# Reading a nanobody interface on a lipocalin family protein

A tryptophan sits in a loop crowded with acidic residues, beside strands that mix oily side chains with still more acids. This is the site on our target, a lipocalin family protein from uncultured Rikenella sp., and the binder is a 119-residue nanobody.

Target sequence: MTWEVYKTYYADEEGSEWDDEYGVAAGCQSFLIITANGTGAMEDIDEGNKHTTSFTYEIESGYVTITDSYGDTERWTVKSLTDKGLVLESICGNETLAIYYKRIK

Starting nanobody: QVQLVESGGGLVQAGGSLRLSCAASGYTDRIKNTGWYRQAPGKERELVAGIISIPGIRYYADSVKGRFTISRDNAKNTVYLQMNSLKPEDTAVYYCAAKESFFGRFDYWGQGTQVTVSS

Every structure and effect on binding described here comes from computation, not experiment. Numbering runs sequentially along each chain rather than by an antibody scheme, and residues belong to the binder unless marked as the target's. Each candidate is compared with the parent, the best design so far.

## CDR2 and CDR3 across the strands

What happens when G56D/F102R puts an acid in CDR2 and a base in CDR3?

Prediction: The effect is about neutral, and the parent stays. Arg102 forms a salt bridge with target Glu74, where phenylalanine only packed. Asp56 adds hydrogen bonds to target Tyr22 and Asp44 but lies near the like charges of target Asp44 and Asp46, so gains and costs may cancel.

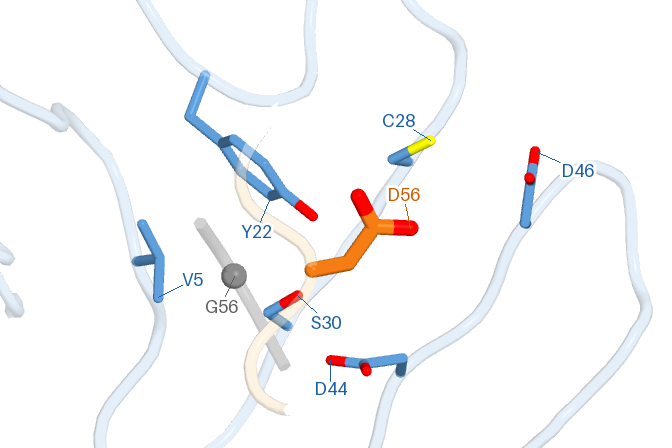
G56D near target Tyr22, Ser30, Asp44 and Asp46, with the old side chain gray, the new one orange and target residues blue. The close-ups each come from a single predicted structure, whose polar contacts are dashed; a bond that most other predictions lack is treated as absent in the text.

How does Y59Q/G104T, also spanning CDR2 and CDR3, fare?

Prediction: The effect is negative, and no reliable pose emerges. In the parent, Tyr59 rests against target Tyr10 and Trp18, while the Gly104 backbone hydrogen-bonds to target Glu95. Losing the ring or crowding the glycine position could be responsible.

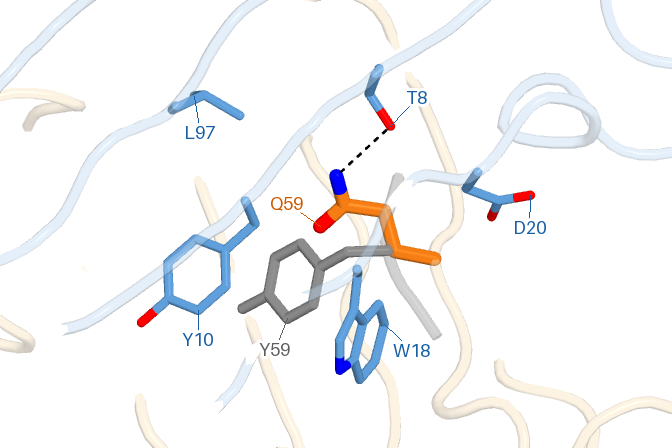
Y59Q beside target Tyr10 and Trp18.

What do two leucines in CDR2, I52L/R58L, bring?

Prediction: The pair is computed to be unfavorable, with an uncertain placement. Ile52 ordinarily touches target Leu97, and Arg58 pairs with target Asp44 and Asp46. Leucine cannot supply those salt bridges, though the altered shape at 52 may also matter.

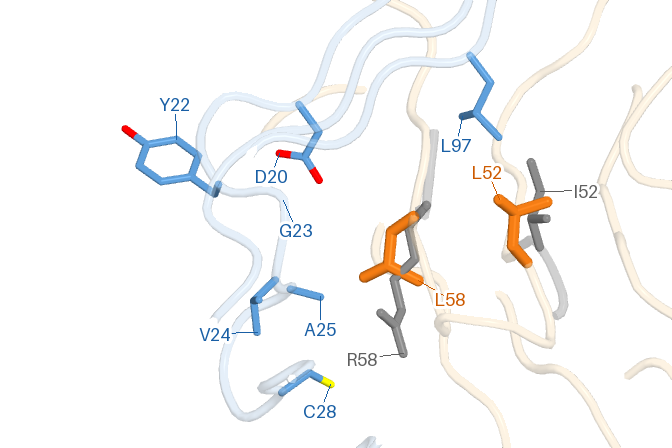
R58L and I52L with target Tyr22, Ala25, Cys28 and Leu97.

What if F102R/F103L replaces the neighboring rings of CDR3?

Prediction: The effect is positive, and this candidate becomes the parent. Arg102 pairs with target Glu74 and retains contact with target Leu97. Leu103 covers much the same patch as phenylalanine, including target Ser90, Ile91 and Cys92, and reaches target Tyr10. Charge pairing beside a compact hydrophobe plausibly helps, but the pose also shifts, so credit is hard to assign.

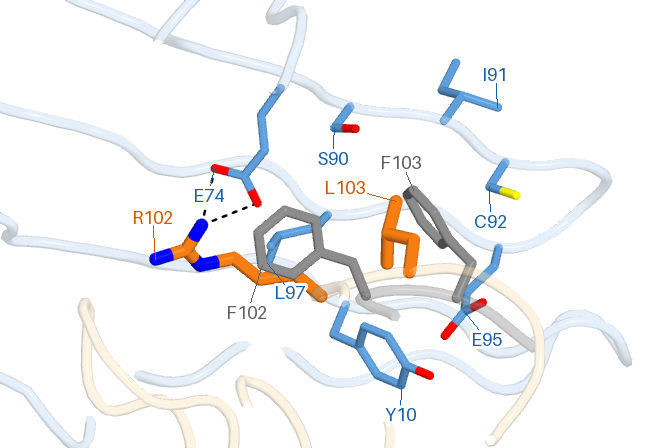
F103L and F102R among target Tyr10, Glu74, Cys92 and Leu97.

## CDR1 and the turn of CDR2

How does CDR1 respond to R30M/K32R?

Prediction: The effect is strongly negative, and the binder cannot be placed with confidence. The parent's Arg30 and Lys32 form salt bridges with target Asp72 and Asp68, respectively. Methionine removes one charge and arginine reshapes the other, and either could upset the pairing.

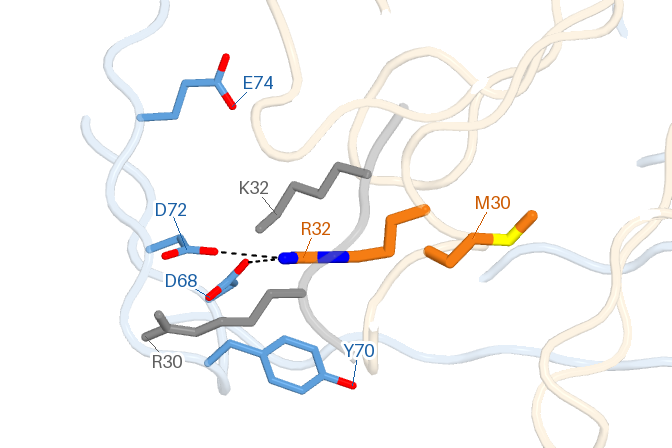
K32R and R30M near target Asp68, Tyr70 and Asp72.

What follows from P55N/Y59F, both in CDR2?

Prediction: These replacements are computed to be unfavorable. Asn55 gains a backbone hydrogen bond to target Ser30 but gives up proline's contact with target Ile99. Phe59 keeps target Tyr10 and loses target Trp18. The new bond apparently does not repay the lost packing.

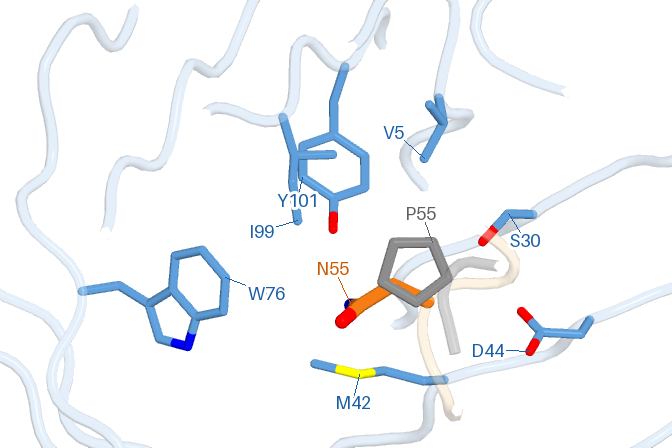
P55N with target Ser30, Met42 and Ile99.

Where does P55T/K99I, in CDR2 and CDR3, leave the design?

Prediction: The effect is heavily negative, with no dependable pose. Isoleucine cannot reproduce the salt bridge from Lys99 to target Glu95, and threonine lacks the proline ring that meets target Ile99 and may brace the turn.

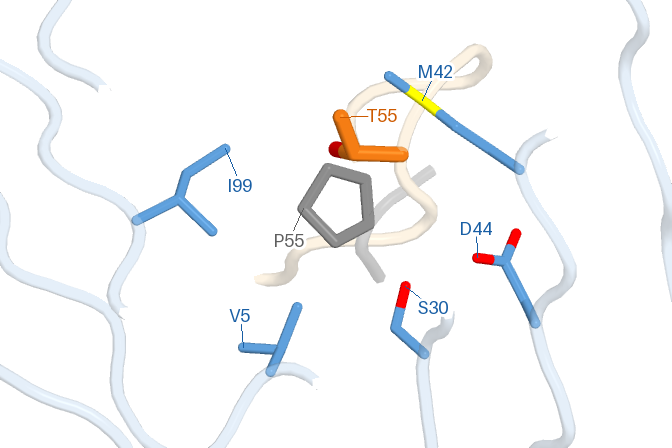
P55T near target Met42, Asp44 and Ile99.

What about P55A/L103D, in the same two loops?

Prediction: The effect is negative, and the pose moves. Ala55 only grazes target Met42 and Asp44. Asp103 abandons leucine's broad packing for a faint touch on target Cys92 and Gly93. An acid probably suits this partly oily patch poorly, especially with target Glu95 nearby.

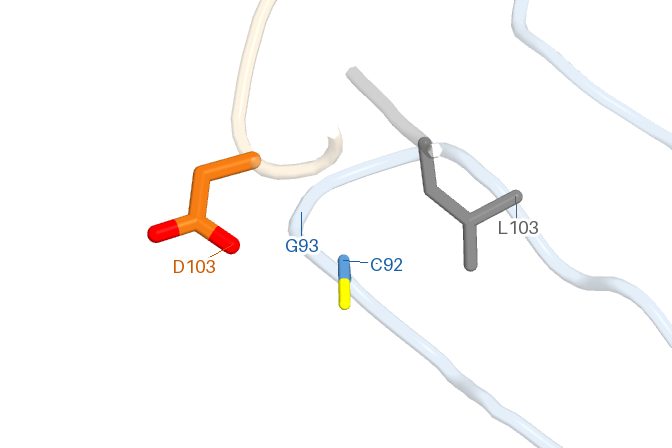
L103D by target Cys92 and Gly93, with the old binder laid onto the new pose.

How do rings in CDR1 and CDR3, R30Y/G104H, turn out?

Prediction: They are computed to be highly unfavorable, and the docking is unresolved. Tyrosine forfeits the charge that Arg30 offers target Asp72. Histidine adds bulk where the Gly104 backbone approaches target Glu95.

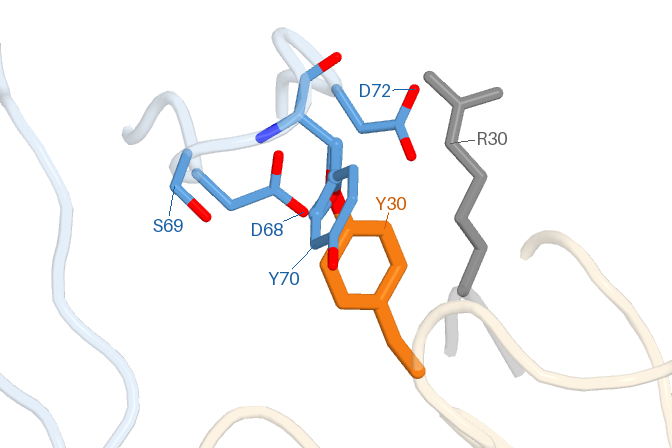
R30Y beside target Asp68, Tyr70 and Asp72.

## The strand face and its acidic rim

What does I54Y/L103N do in CDR2 and CDR3?

Prediction: The effect is essentially neutral, so the parent is kept. Tyr54 still meets target Met42 but leaves target Asp44 and His51, hydrogen-bonding instead to target Tyr101 and the target Phe31 backbone. Asn103 trades some packing for hydrogen bonds to target Ser90. Polar contacts seem able to compensate here, at least in combination.

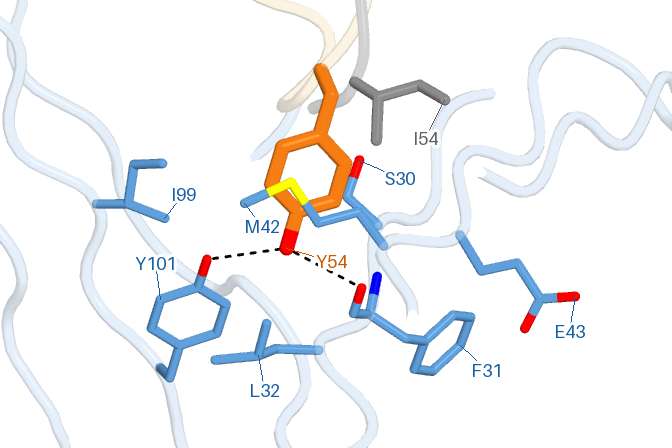
I54Y among target Ser30, Phe31, Met42, Ile99 and Tyr101.

What comes of L103F/G104N, side by side in CDR3?

Prediction: The effect is sharply negative, with no trustworthy pose. The parent's Leu103 lies against target Cys92 and Leu97, and Gly104 bonds to target Glu95. Phenylalanine occupied that patch in the starting design, so suspicion falls more on the loss of glycine.

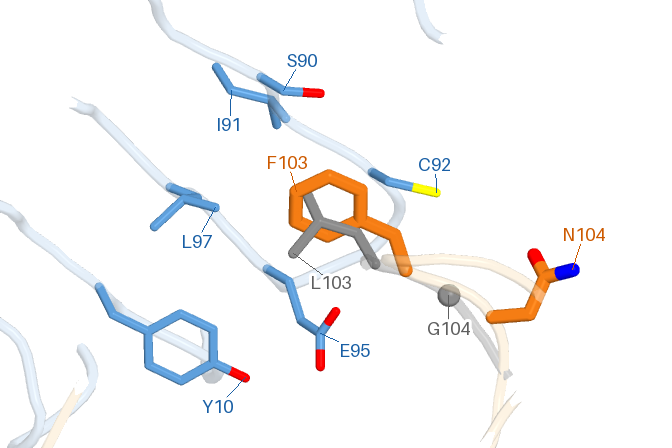
L103F and G104N with target Ser90, Cys92, Glu95 and Leu97.

How does D29L/K99R, in CDR1 and CDR3, compare?

Prediction: It is computed to be unfavorable. Leu29 still touches target Tyr70 but cannot make aspartate's hydrogen bond to it. Arg99 preserves the salt bridge to target Glu95. The missing bond is the visible difference, although arginine's larger size could contribute.

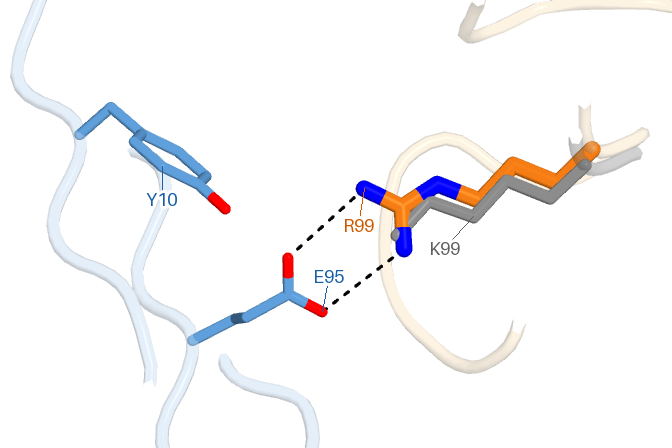
K99R near target Tyr10 and Glu95.

What results from R58M/G104H, in CDR2 and CDR3?

Prediction: A large negative effect, with no convincing placement. Methionine drops the salt bridge from Arg58 to target Asp46, and histidine again replaces the glycine next to target Glu95. Every candidate lacking Gly104 has scored below its parent, though each carries another replacement.

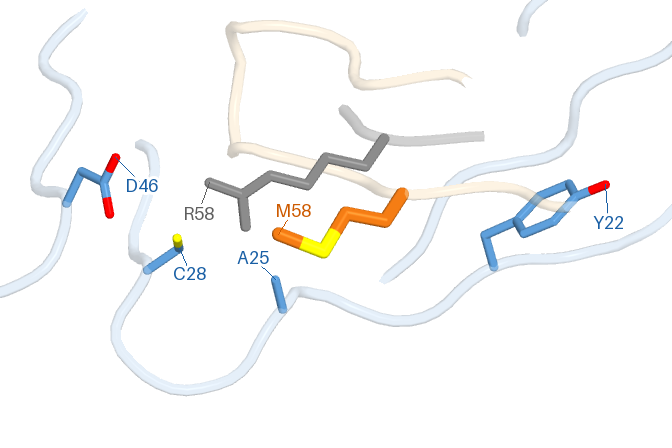
R58M beside target Tyr22, Ala25, Cys28 and Asp46.

What is the effect of R30F/I57L across CDR1 and CDR2?

Prediction: It is computed to be very unfavorable, and the pose is uncertain. Leucine changes the branching of Ile57, which contacts target Thr8. Phenylalanine, like methionine and tyrosine before it, cannot form a salt bridge with target Asp72, which suggests that charge matters at position 30.

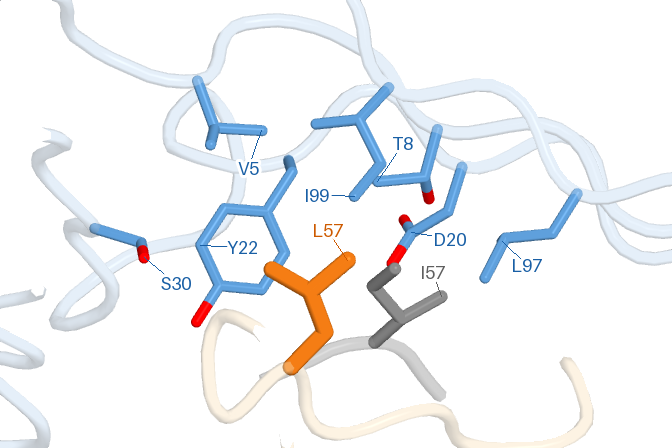
I57L with target Val5, Thr8, Leu97 and Ile99.

## The flanks of CDR3 and the middle of CDR2

What does E100L/L103I do within CDR3?

Prediction: The effect is strongly positive, making this candidate the parent. Glu100 had no stable partner, whereas Leu100 packs against target Asp72, and removing an acid may ease repulsion from this acidic surface. Ile103 holds the patch around target Cys92 but releases target Tyr10 and Leu97. CDR1 also adjusts, bringing Tyr27 onto target Tyr70 as Asp29 and Arg30 lose hydrogen bonds to that residue. Neither replacement is tested alone.

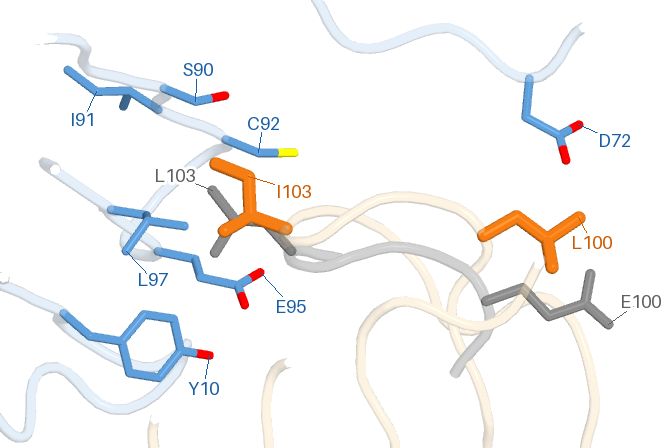
L103I and E100L with target Asp72, Ser90, Cys92 and Glu95.

What changes with the smaller side chains of I52V/F106L in CDR2 and CDR3?

Prediction: The effect is close to neutral, and the parent remains. Val52 loses isoleucine's contact with target Tyr10, and Leu106 loses phenylalanine's slight brush with target Glu13. Neither contact appears essential.

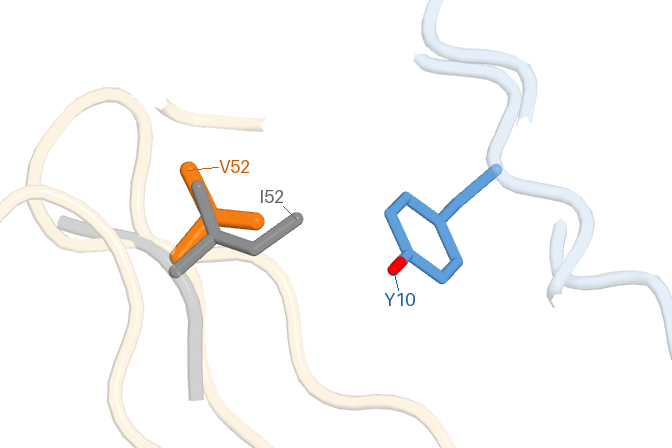
I52V beside target Tyr10.

How does G56D/F106Y fare at another pair of CDR2 and CDR3 positions?

Prediction: It is computed to be favorable and becomes the parent. Asp56 packs against target Ala25 and forms a backbone-to-backbone hydrogen bond with it, replacing glycine's bond to target Tyr22. Tyr106 has no lasting target contact. The contacts explain the gain only partly, since Asp56 sits near the like charge of target Asp44 and Arg58 loses its salt bridge. G56D belonged to a neutral pair earlier, so context may matter.

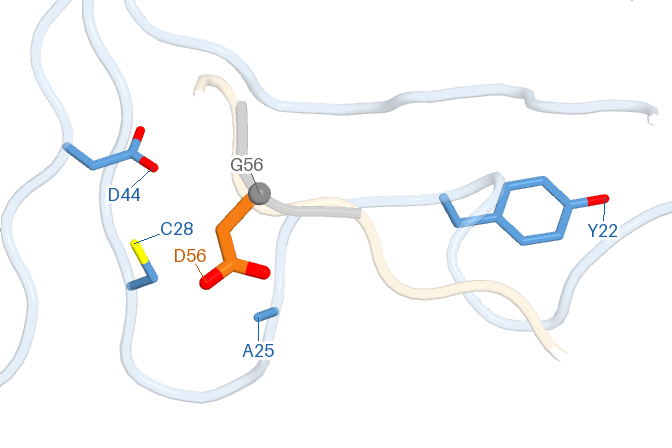
G56D with target Tyr22, Ala25, Cys28 and Asp44.

## The assembled interface

The best design overall carries G56D/E100L/F102R/F103I/F106Y. Its predicted effect on binding relative to the start is strongly positive, and its interface is modelled with confidence.

Final nanobody: QVQLVESGGGLVQAGGSLRLSCAASGYTDRIKNTGWYRQAPGKERELVAGIISIPDIRYYADSVKGRFTISRDNAKNTVYLQMNSLKPEDTAVYYCAAKLSRIGRYDYWGQGTQVTVSS

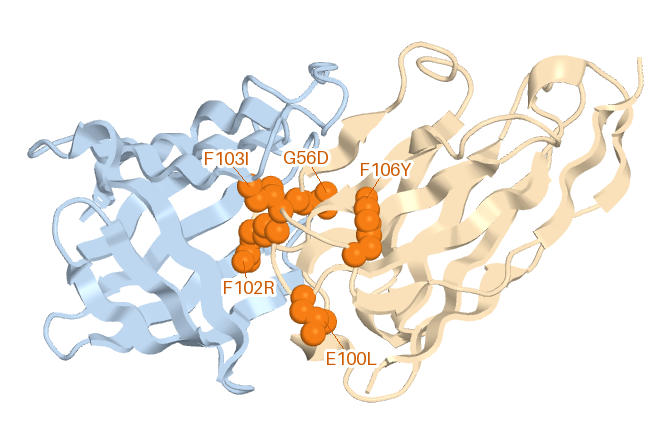
The whole final complex, with the target pale blue, the binder pale orange and side chains that differ from the start as orange spheres.

Because the replacements come in pairs, the lessons for single positions are inferences. The predictions favor positive charges matched to the target's acids: Arg30 to target Asp72, Lys32 to target Asp68, Lys99 to target Glu95 and Arg102 to target Glu74. In CDR3 they also favor leucine over an unpaired acid at 100, a compact hydrophobe such as isoleucine at 103 against target Ser90 through Cys92, and glycine at 104.

In CDR2 they favor Pro55 against target Ile99 and Tyr59 against target Tyr10 and Trp18. Ile54 covers target Met42, though tyrosine is tolerated alongside Asn103, and Asp56 can be accommodated beside target Ala25. Positions 52 and 106 seem to allow some latitude.

The predictions disfavor candidates that remove the charge at 30, 58 or 99, replace Pro55 or Tyr59, put an acid at 103, or add a side chain at 104.